A nanobody against a Chitinophagaceae DNA-binding protein

The surface this nanobody covers on its target, a DNA-binding protein from Chitinophagaceae, is a patch of strands bearing aliphatic and aromatic side chains, bordered by lysine-rich loops. Nothing here is measured: the structures are computed, and every outcome is inferred from them.

Target: MCKFITVALAAMITSFSVSAQTKITPDEAAKHIGDSVIVCGKIFGGRYFDKGENKITLLNMGAAYPQSPLTIVIEEAGRKNFTLKPEEFYTDKEVCISGVIKEFKGKPQIIVAKEADIVVKK

Starting binder: QVQLQESGGGLVQAGGSLRLSCAASERISDDYSVGWFRQGPGKEREFAAAINLYLDSTYYADSVKGRFTISRDNDKNTVYLQMNSLKPDDTAVYYCAAGEISNPMTPLTEEDADYWGQGTQVTVSS

Modelled complex:
């Protein structure tokens, strides 16, 4: 009497997207233009420029304006995905931000589209 | 009230250089951009160059890019336009303008300009 054991081979292939993001400080941003990074540091302030049609939000990371080594850019379309005023809420907070370092006229920046891209520490 | 006063205009031969100055009567807030518009004979006024006081970013019309340089001196409340390799087509009245701009990553527009100078004539002879 042979009992047939049906082994259902459930091959659960979990594909992990390996995002090899270098962890950097704001002062290192200029060396990582084009790289996908995690940047951790303090937000020293920010400004919502809301006059006219072409609005934008800028945050200063790593040092106070005008010496900030990294600008966090929140475009108006992305600002709609924030439930708080980013320039007020994040000021003086330690954060980690994931994104691609871009350059605008020689200055490093990261464009952030949603609150989940900015993780408050502490 | 901020008042803007241009100087440095004049007559120059083609290929020559001029430096325009725009002196402000008081410190201009870093919410502002300061720039230059020009109006040639029989033409509409057009953008030439601007500097944003928050980012220090500079913007140029294609017709002047590489020949004109905008800069500022905060201690003197003054913005400069260095004009090199001048052409007869650069002949115009040059107006300094300042305005609070909605996006410091974009150039000053006429619609955003709150303050205007009286203009200074630049004439480039062939």
């Amino acid at each position: 009497m042979c009992k047939f054991i049906t082994v259902a081979l459930a091959a659960m292939i979990t594909s992990f997207s390996v995002s090899a993001q270098t962890k950097i400080t704001p002062d290192e941003a200029a060396k990582h233009i084009g790289d996908s990074v995690i940047v951790c540091g303090k937000i020293f302030g920010g400004r919502y420029f809301d006059k006219g049609e072409n609005k934008i939000t800028l945050l200063n990371m790593g040092a106070a304006y005008p010496q900030s080594p990294l600008t966090i850019v929140i475009e108006e379309a992305g600002r709609k995905n924030f439930t708080l005023k980013p320039e007020e809420f994040y000021t003086d907070k330690e954060v980690c931000i994931s994104g691609v370092i871009k350059e605008f006229k020689g200055k490093p920046q990261i464009i952030v589209a949603k609150e989940a891209d900015i993780v408050v520490k502490k | 009230q901020v008042q803007l006063q241009e100087s440095g205009g004049g007559l120059v031969q083609a290929g020559g250089s001029l430096r325009l100055s725009c002196a402000a009567s008081e410190r201009i807030s870093d919410d502002y951009s300061v720039g230059w518009f020009r109006q040639g004979p029989g033409k509409e006024r057009e953008f030439a160059a601007a500097i944003n006081l928050y980012l220090d970013s500079t913007y140029y019309a294609d017709s002047v890019k590489g020949r004109f340089t905008i800069s500022r001196d905060n201690d003197k409340n003054t913005v400069y336009l260095q004009m090199n390799s001048l052409k007869p087509d650069d002949t115009a009245v040059y107006y300094c303008a300042a305005g609070e701009i909605s996006n410091p990553m974009t150039p000053l527009t006429e619609e955003d300009a709150d303050y205007w100078g009286q203009g200074t004539q630049v004439t480039v002879s062939s």

Numbering is sequential along each chain. Residues belong to the binder unless marked as the target's. Each mutant is compared with the parent, the best design so far.

At the start, Y54 in CDR2 lies against target R47, F49, L58 and Y65 and hydrogen-bonds to target N60. In CDR3, P104 and M105 cover hydrophobic strand residues, while D31 in CDR1 pairs with target R47.

1. All told, the Y54E, S102Y, N103R, M105W mutant is predicted to bind far more weakly. No reliable pose emerges. Glutamate puts charge where Y54 covered target F49 and L58, a plausible penalty, but three CDR3 contact residues also grow, so the cause is unresolved.

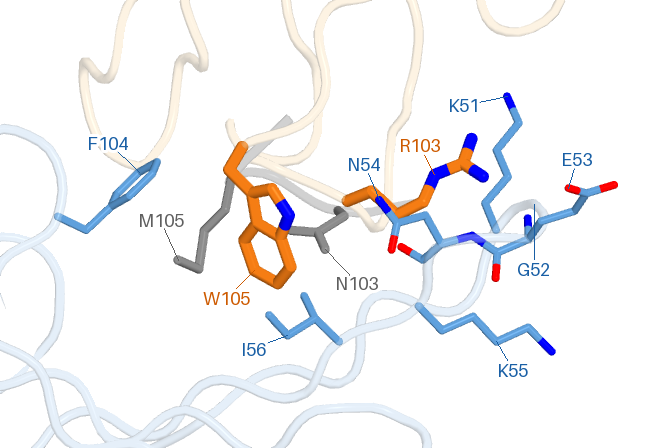
M105W and N103R laid onto the parent's pose near target N54, I56 and F104, with old side chains gray, new ones orange and target residues blue. Each close-up shows one of several predicted models, with close polar atoms joined by dashes; only those that persist from model to model count as bonds in the text.

2. For D30G, E100F, N103T and T106W, the prediction signals a large affinity loss. The mutant has no dependable placement. Glycine removes the side chain that met target Y65, and the swaps at 100 and 103 alter residues touching target K51 and N54. T106 had no steady contact.

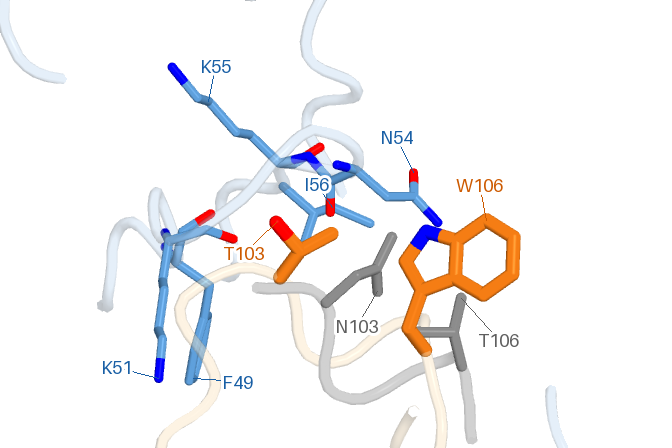
N103T and T106W laid onto the parent's pose near target K51, N54 and I56.

3. I28L, S57V, E100K and M105F are expected to leave affinity about unchanged. F105 keeps methionine's contacts with target I56, V73 and F104 and adds target L58, while V57 reaches target K107. However, L55 loses its backbone hydrogen bond to that lysine, so gains and losses may cancel. The parent stays.

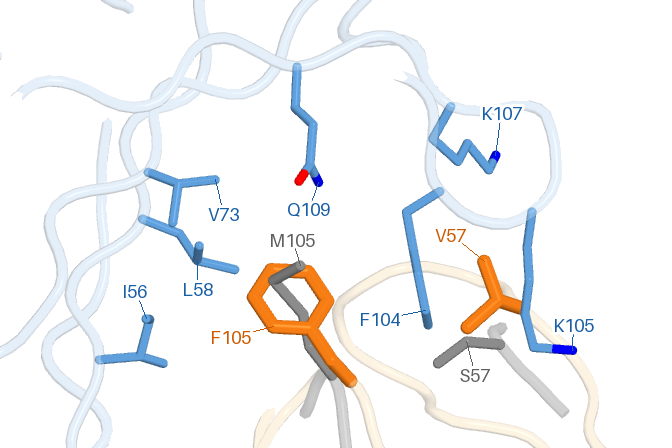
M105F and S57V with target I56, L58, V73, F104, K105 and K107.

4. With D30A, L53N, S57R and P104Y, the binder is predicted to engage far less readily. Its pose is uncertain. Arginine at 57 would bring positive charge beside target K105, and tyrosine may crowd the place where proline met target F49 and I56.

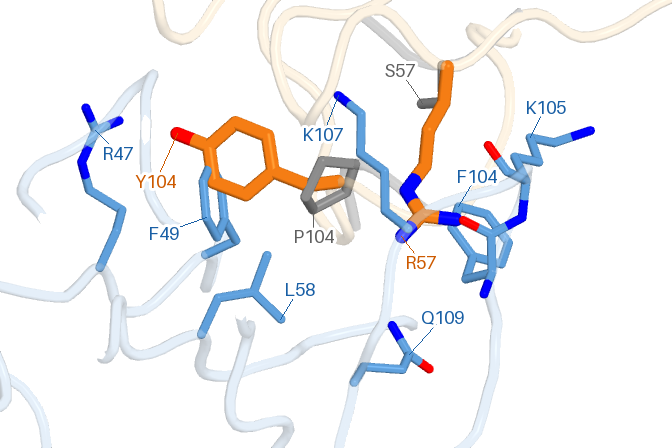
P104Y and S57R laid onto the parent's pose near target F49, L58 and K105.

5. Overall, the Y59D, P104I mutant has much weaker predicted binding. It finds no convincing pose. Aspartate might seem suited to target K105, but it removes the CDR2 ring that lay against that lysine and target F104. Isoleucine, though hydrophobic, lacks proline's backbone constraint. Either swap could be responsible.

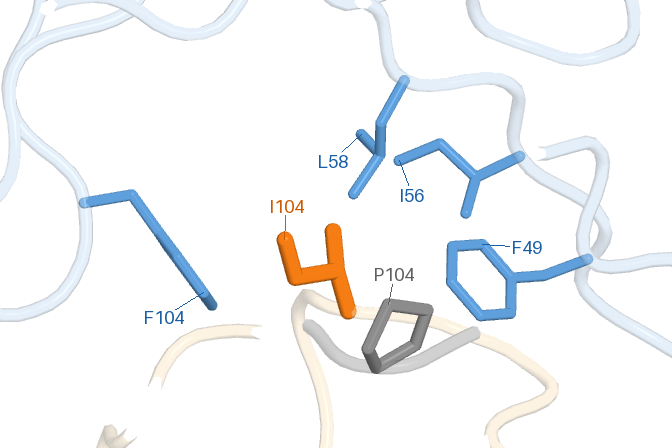
P104I with target F49, I56, L58 and F104.

6. Y59I and S102F point to a large loss in computed affinity. Again the complex cannot be placed with confidence. Isoleucine may be a poor substitute for the flat ring at 59, or phenylalanine may be too bulky where serine touched target K51.

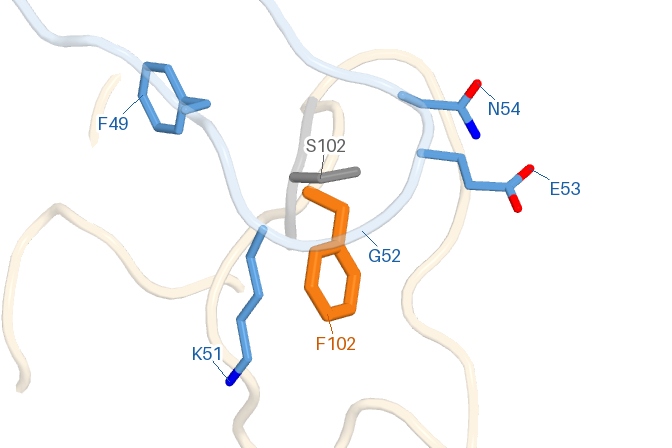
S102F with target F49, K51 and N54.

7. S57I and M105Y are expected to raise affinity. Y105 covers target I56, L58, V73 and F104, as phenylalanine did, and also hydrogen-bonds to target Q109. Tyrosine plausibly suits a hydrophobic patch with a polar edge. I57 extends serine's contact with target K105 to target F104 and K107, although T58 loses a backbone hydrogen bond. Both swaps pass into the new parent.

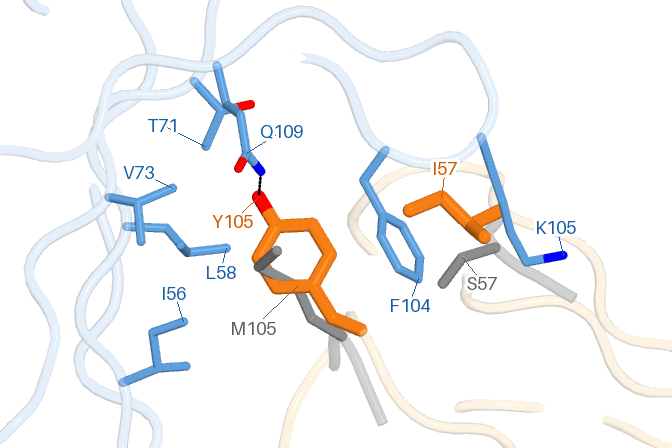
M105Y and S57I with target I56, L58, V73, F104, K105 and Q109.

8. Carrying D30F, L53F, I57V and I101V, the binder is predicted to engage more readily. F30 offers target Y65 an aromatic partner in place of aspartate, but F53 and V101 only graze the target, and V57 gives up target F104. The gain may be indirect: D56 forms a salt bridge with target K107, and T58 and E100 recover backbone hydrogen bonds to target K105 and K51. This mutant becomes the parent.

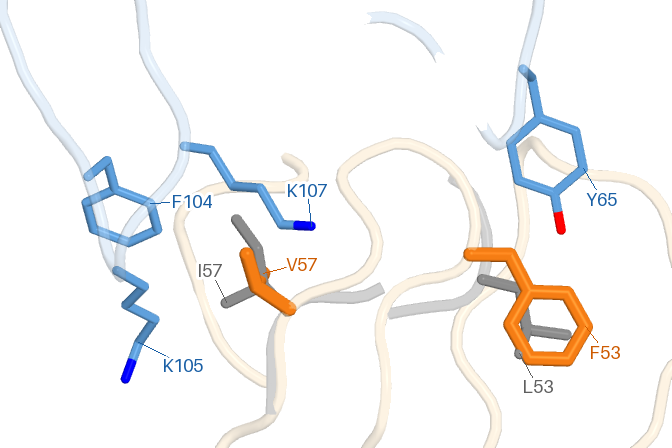
I57V and L53F with target Y65, F104, K105 and K107.

9. Taken together, D31Y, Y54R, L55F and D56G give far weaker modelled binding. No trustworthy pose remains. The swaps remove the acids paired with target R47 and K107 and replace the well-packed Y54 ring with a positive charge near target R47. Several penalties probably coincide.

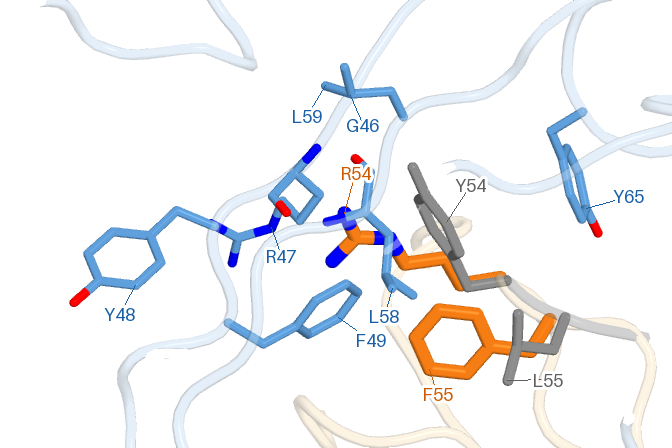
Y54R and L55F laid onto the parent's pose near target R47, F49, L58 and Y65.

10. For I28L, D56Q, E100K and E111K, the prediction signals an affinity gain. Q56 trades the salt bridge with target K107 for a hydrogen bond to the backbone of target P66. K100 keeps its backbone bond to target K51 but turns a salt bridge with target R47 into a like-charge approach. L28 and K111 make no steady contact. These contacts do not readily explain the gain. All four swaps are carried forward.

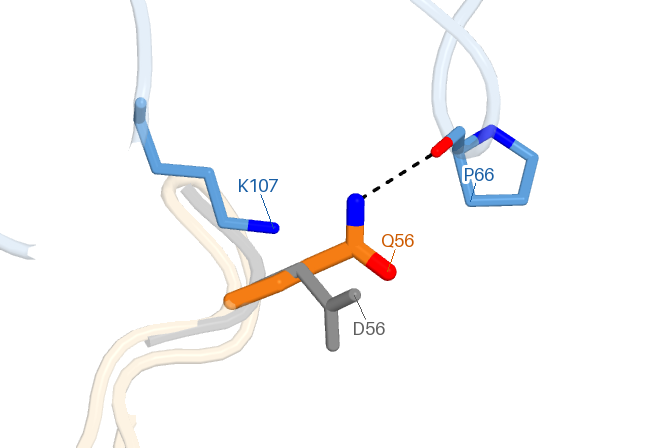
D56Q with target P66 and K107.

11. L55F, Y59W, T106N and D114R are expected to lower affinity. F55 additionally reaches target T71, but W59 loses target F104, and R114 cannot keep aspartate's salt bridge with target K51. Y54 also loses its hydrogen bond to the backbone of target L58, suggesting that larger rings may unsettle CDR2.

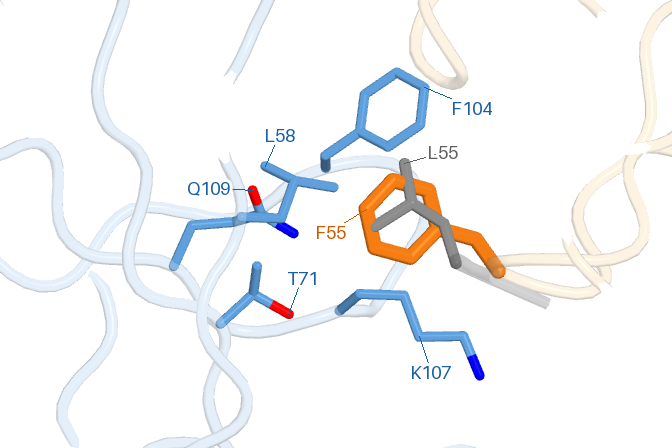
L55F with target L58, T71 and F104.

12. With F53L, L55F, D112E and D114S, the binder is predicted to engage far less readily. L53 preserves the backbone bond to target Y65, and F55 adds target K107. However, target K51 loses both its backbone hydrogen bond with D112 and its salt bridge with D114, while Y54 and Q56 lose their bonds to the target backbone. Even lengthening an acid may disturb this arrangement.

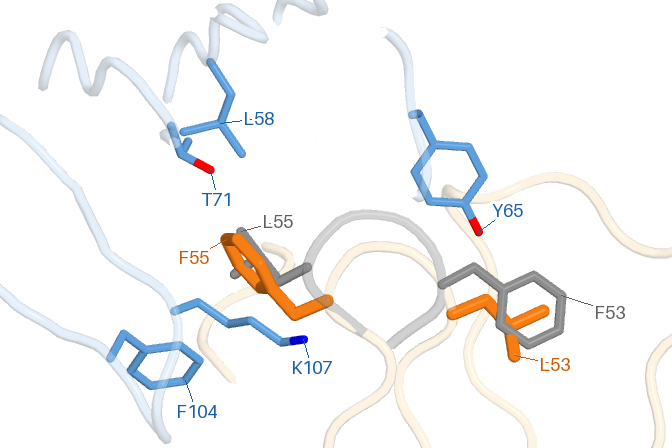
L55F and F53L with target L58, Y65, F104 and K107.

13. In sum, the F30D, Q56D, K100E, Y105M mutant is predicted to bind far more weakly. Each swap restores a starting residue. M105 loses target I56, L58 and V73 and the hydrogen bond to target Q109, while D30 loses target R47. Neither D56 nor E100 regains its salt bridge. The result supports the four parental residues as a group.

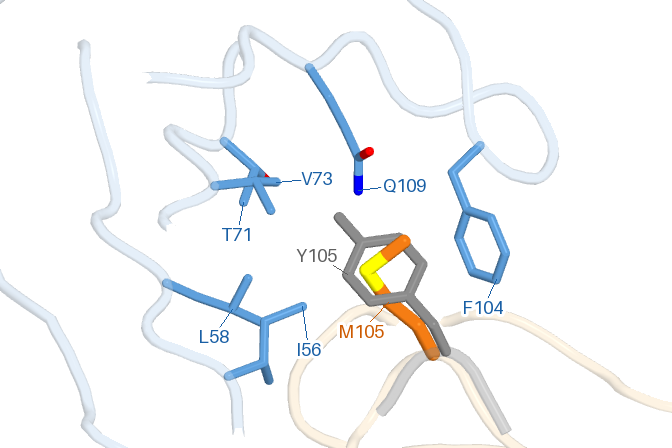
Y105M with target I56, L58, V73, F104 and Q109.

14. D31Q, V57P, T58Y and Y105S point to a large drop in computed affinity. The pose is unresolved. Serine is probably too small to cover tyrosine's hydrophobic patch, glutamine lacks the charge that paired with target R47, and proline could distort the backbone beside the bond from T58 to target K105.

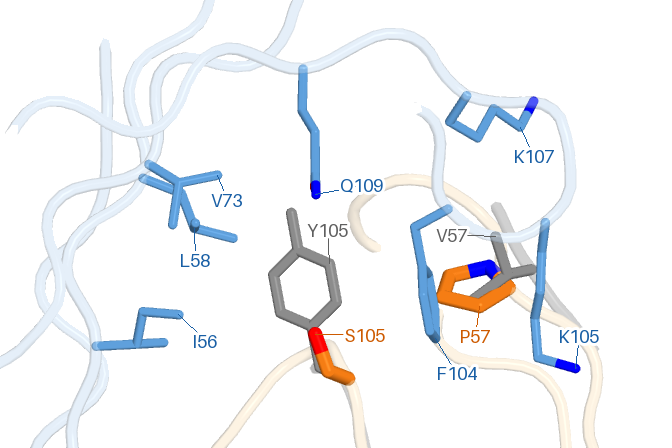
Y105S and V57P laid onto the parent's pose near target I56, V73, F104 and K105.

15. D31F, V57G, Y59W and S102G are expected to lower affinity sharply. The pose shifts. F31 abandons target R47 and F49, G57 scarcely meets target K105, and G102 leaves target K51. W59 retains tyrosine's partners, so the stripped contacts are the likelier cause.

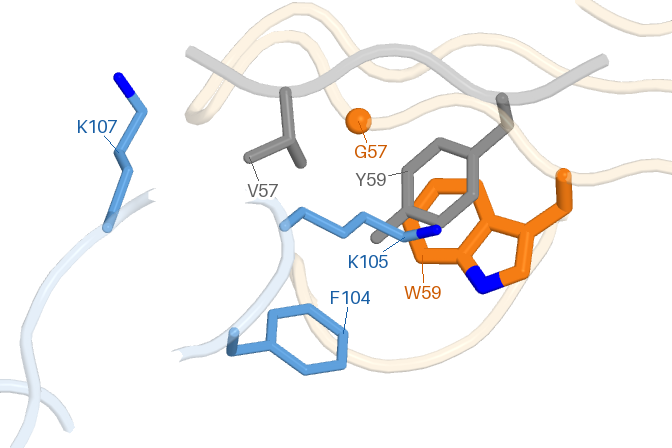
Y59W and V57G with target F104, K105 and K107.

The best design is mutant 10, which combines I28L, D30F, L53F, D56Q, S57V, E100K, I101V, M105Y and E111K. Its modelled interface is confident, and its predicted binding is far stronger than that of the starting binder.

Final binder: QVQLQESGGGLVQAGGSLRLSCAASERLSFDYSVGWFRQGPGKEREFAAAINFYLQVTYYADSVKGRFTISRDNDKNTVYLQMNSLKPDDTAVYYCAAGKVSNPYTPLTEKDADYWGQGTQVTVSS

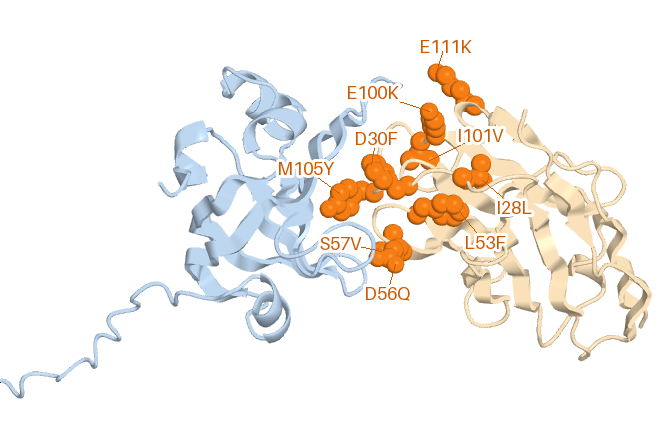
The whole final complex, with the target pale blue, the binder pale orange and side chains that differ from the start as orange spheres.

The predictions favor two tyrosines on the target's strands: Y105 covering target I56, L58, V73 and F104 while bonding to target Q109, and Y54 covering target F49 and L58 while bonding to target N60. Around them, they favor proline at 104, leucine at 55, valine or isoleucine at 57, and tyrosine at 59 against target F104 and K105. At the edges, they favor aspartates at 31 and 114 for target R47 and K51, with F30 against target Y65 and Q56 bonding to the backbone of target P66.

Because every mutant combines swaps, the warnings are provisional. The predictions discourage charge at 54, phenylalanine at 55, replacement of Y59 or P104, aromatic bulk at 102, a small residue at 105, and removal of the aspartates at 31 and 114.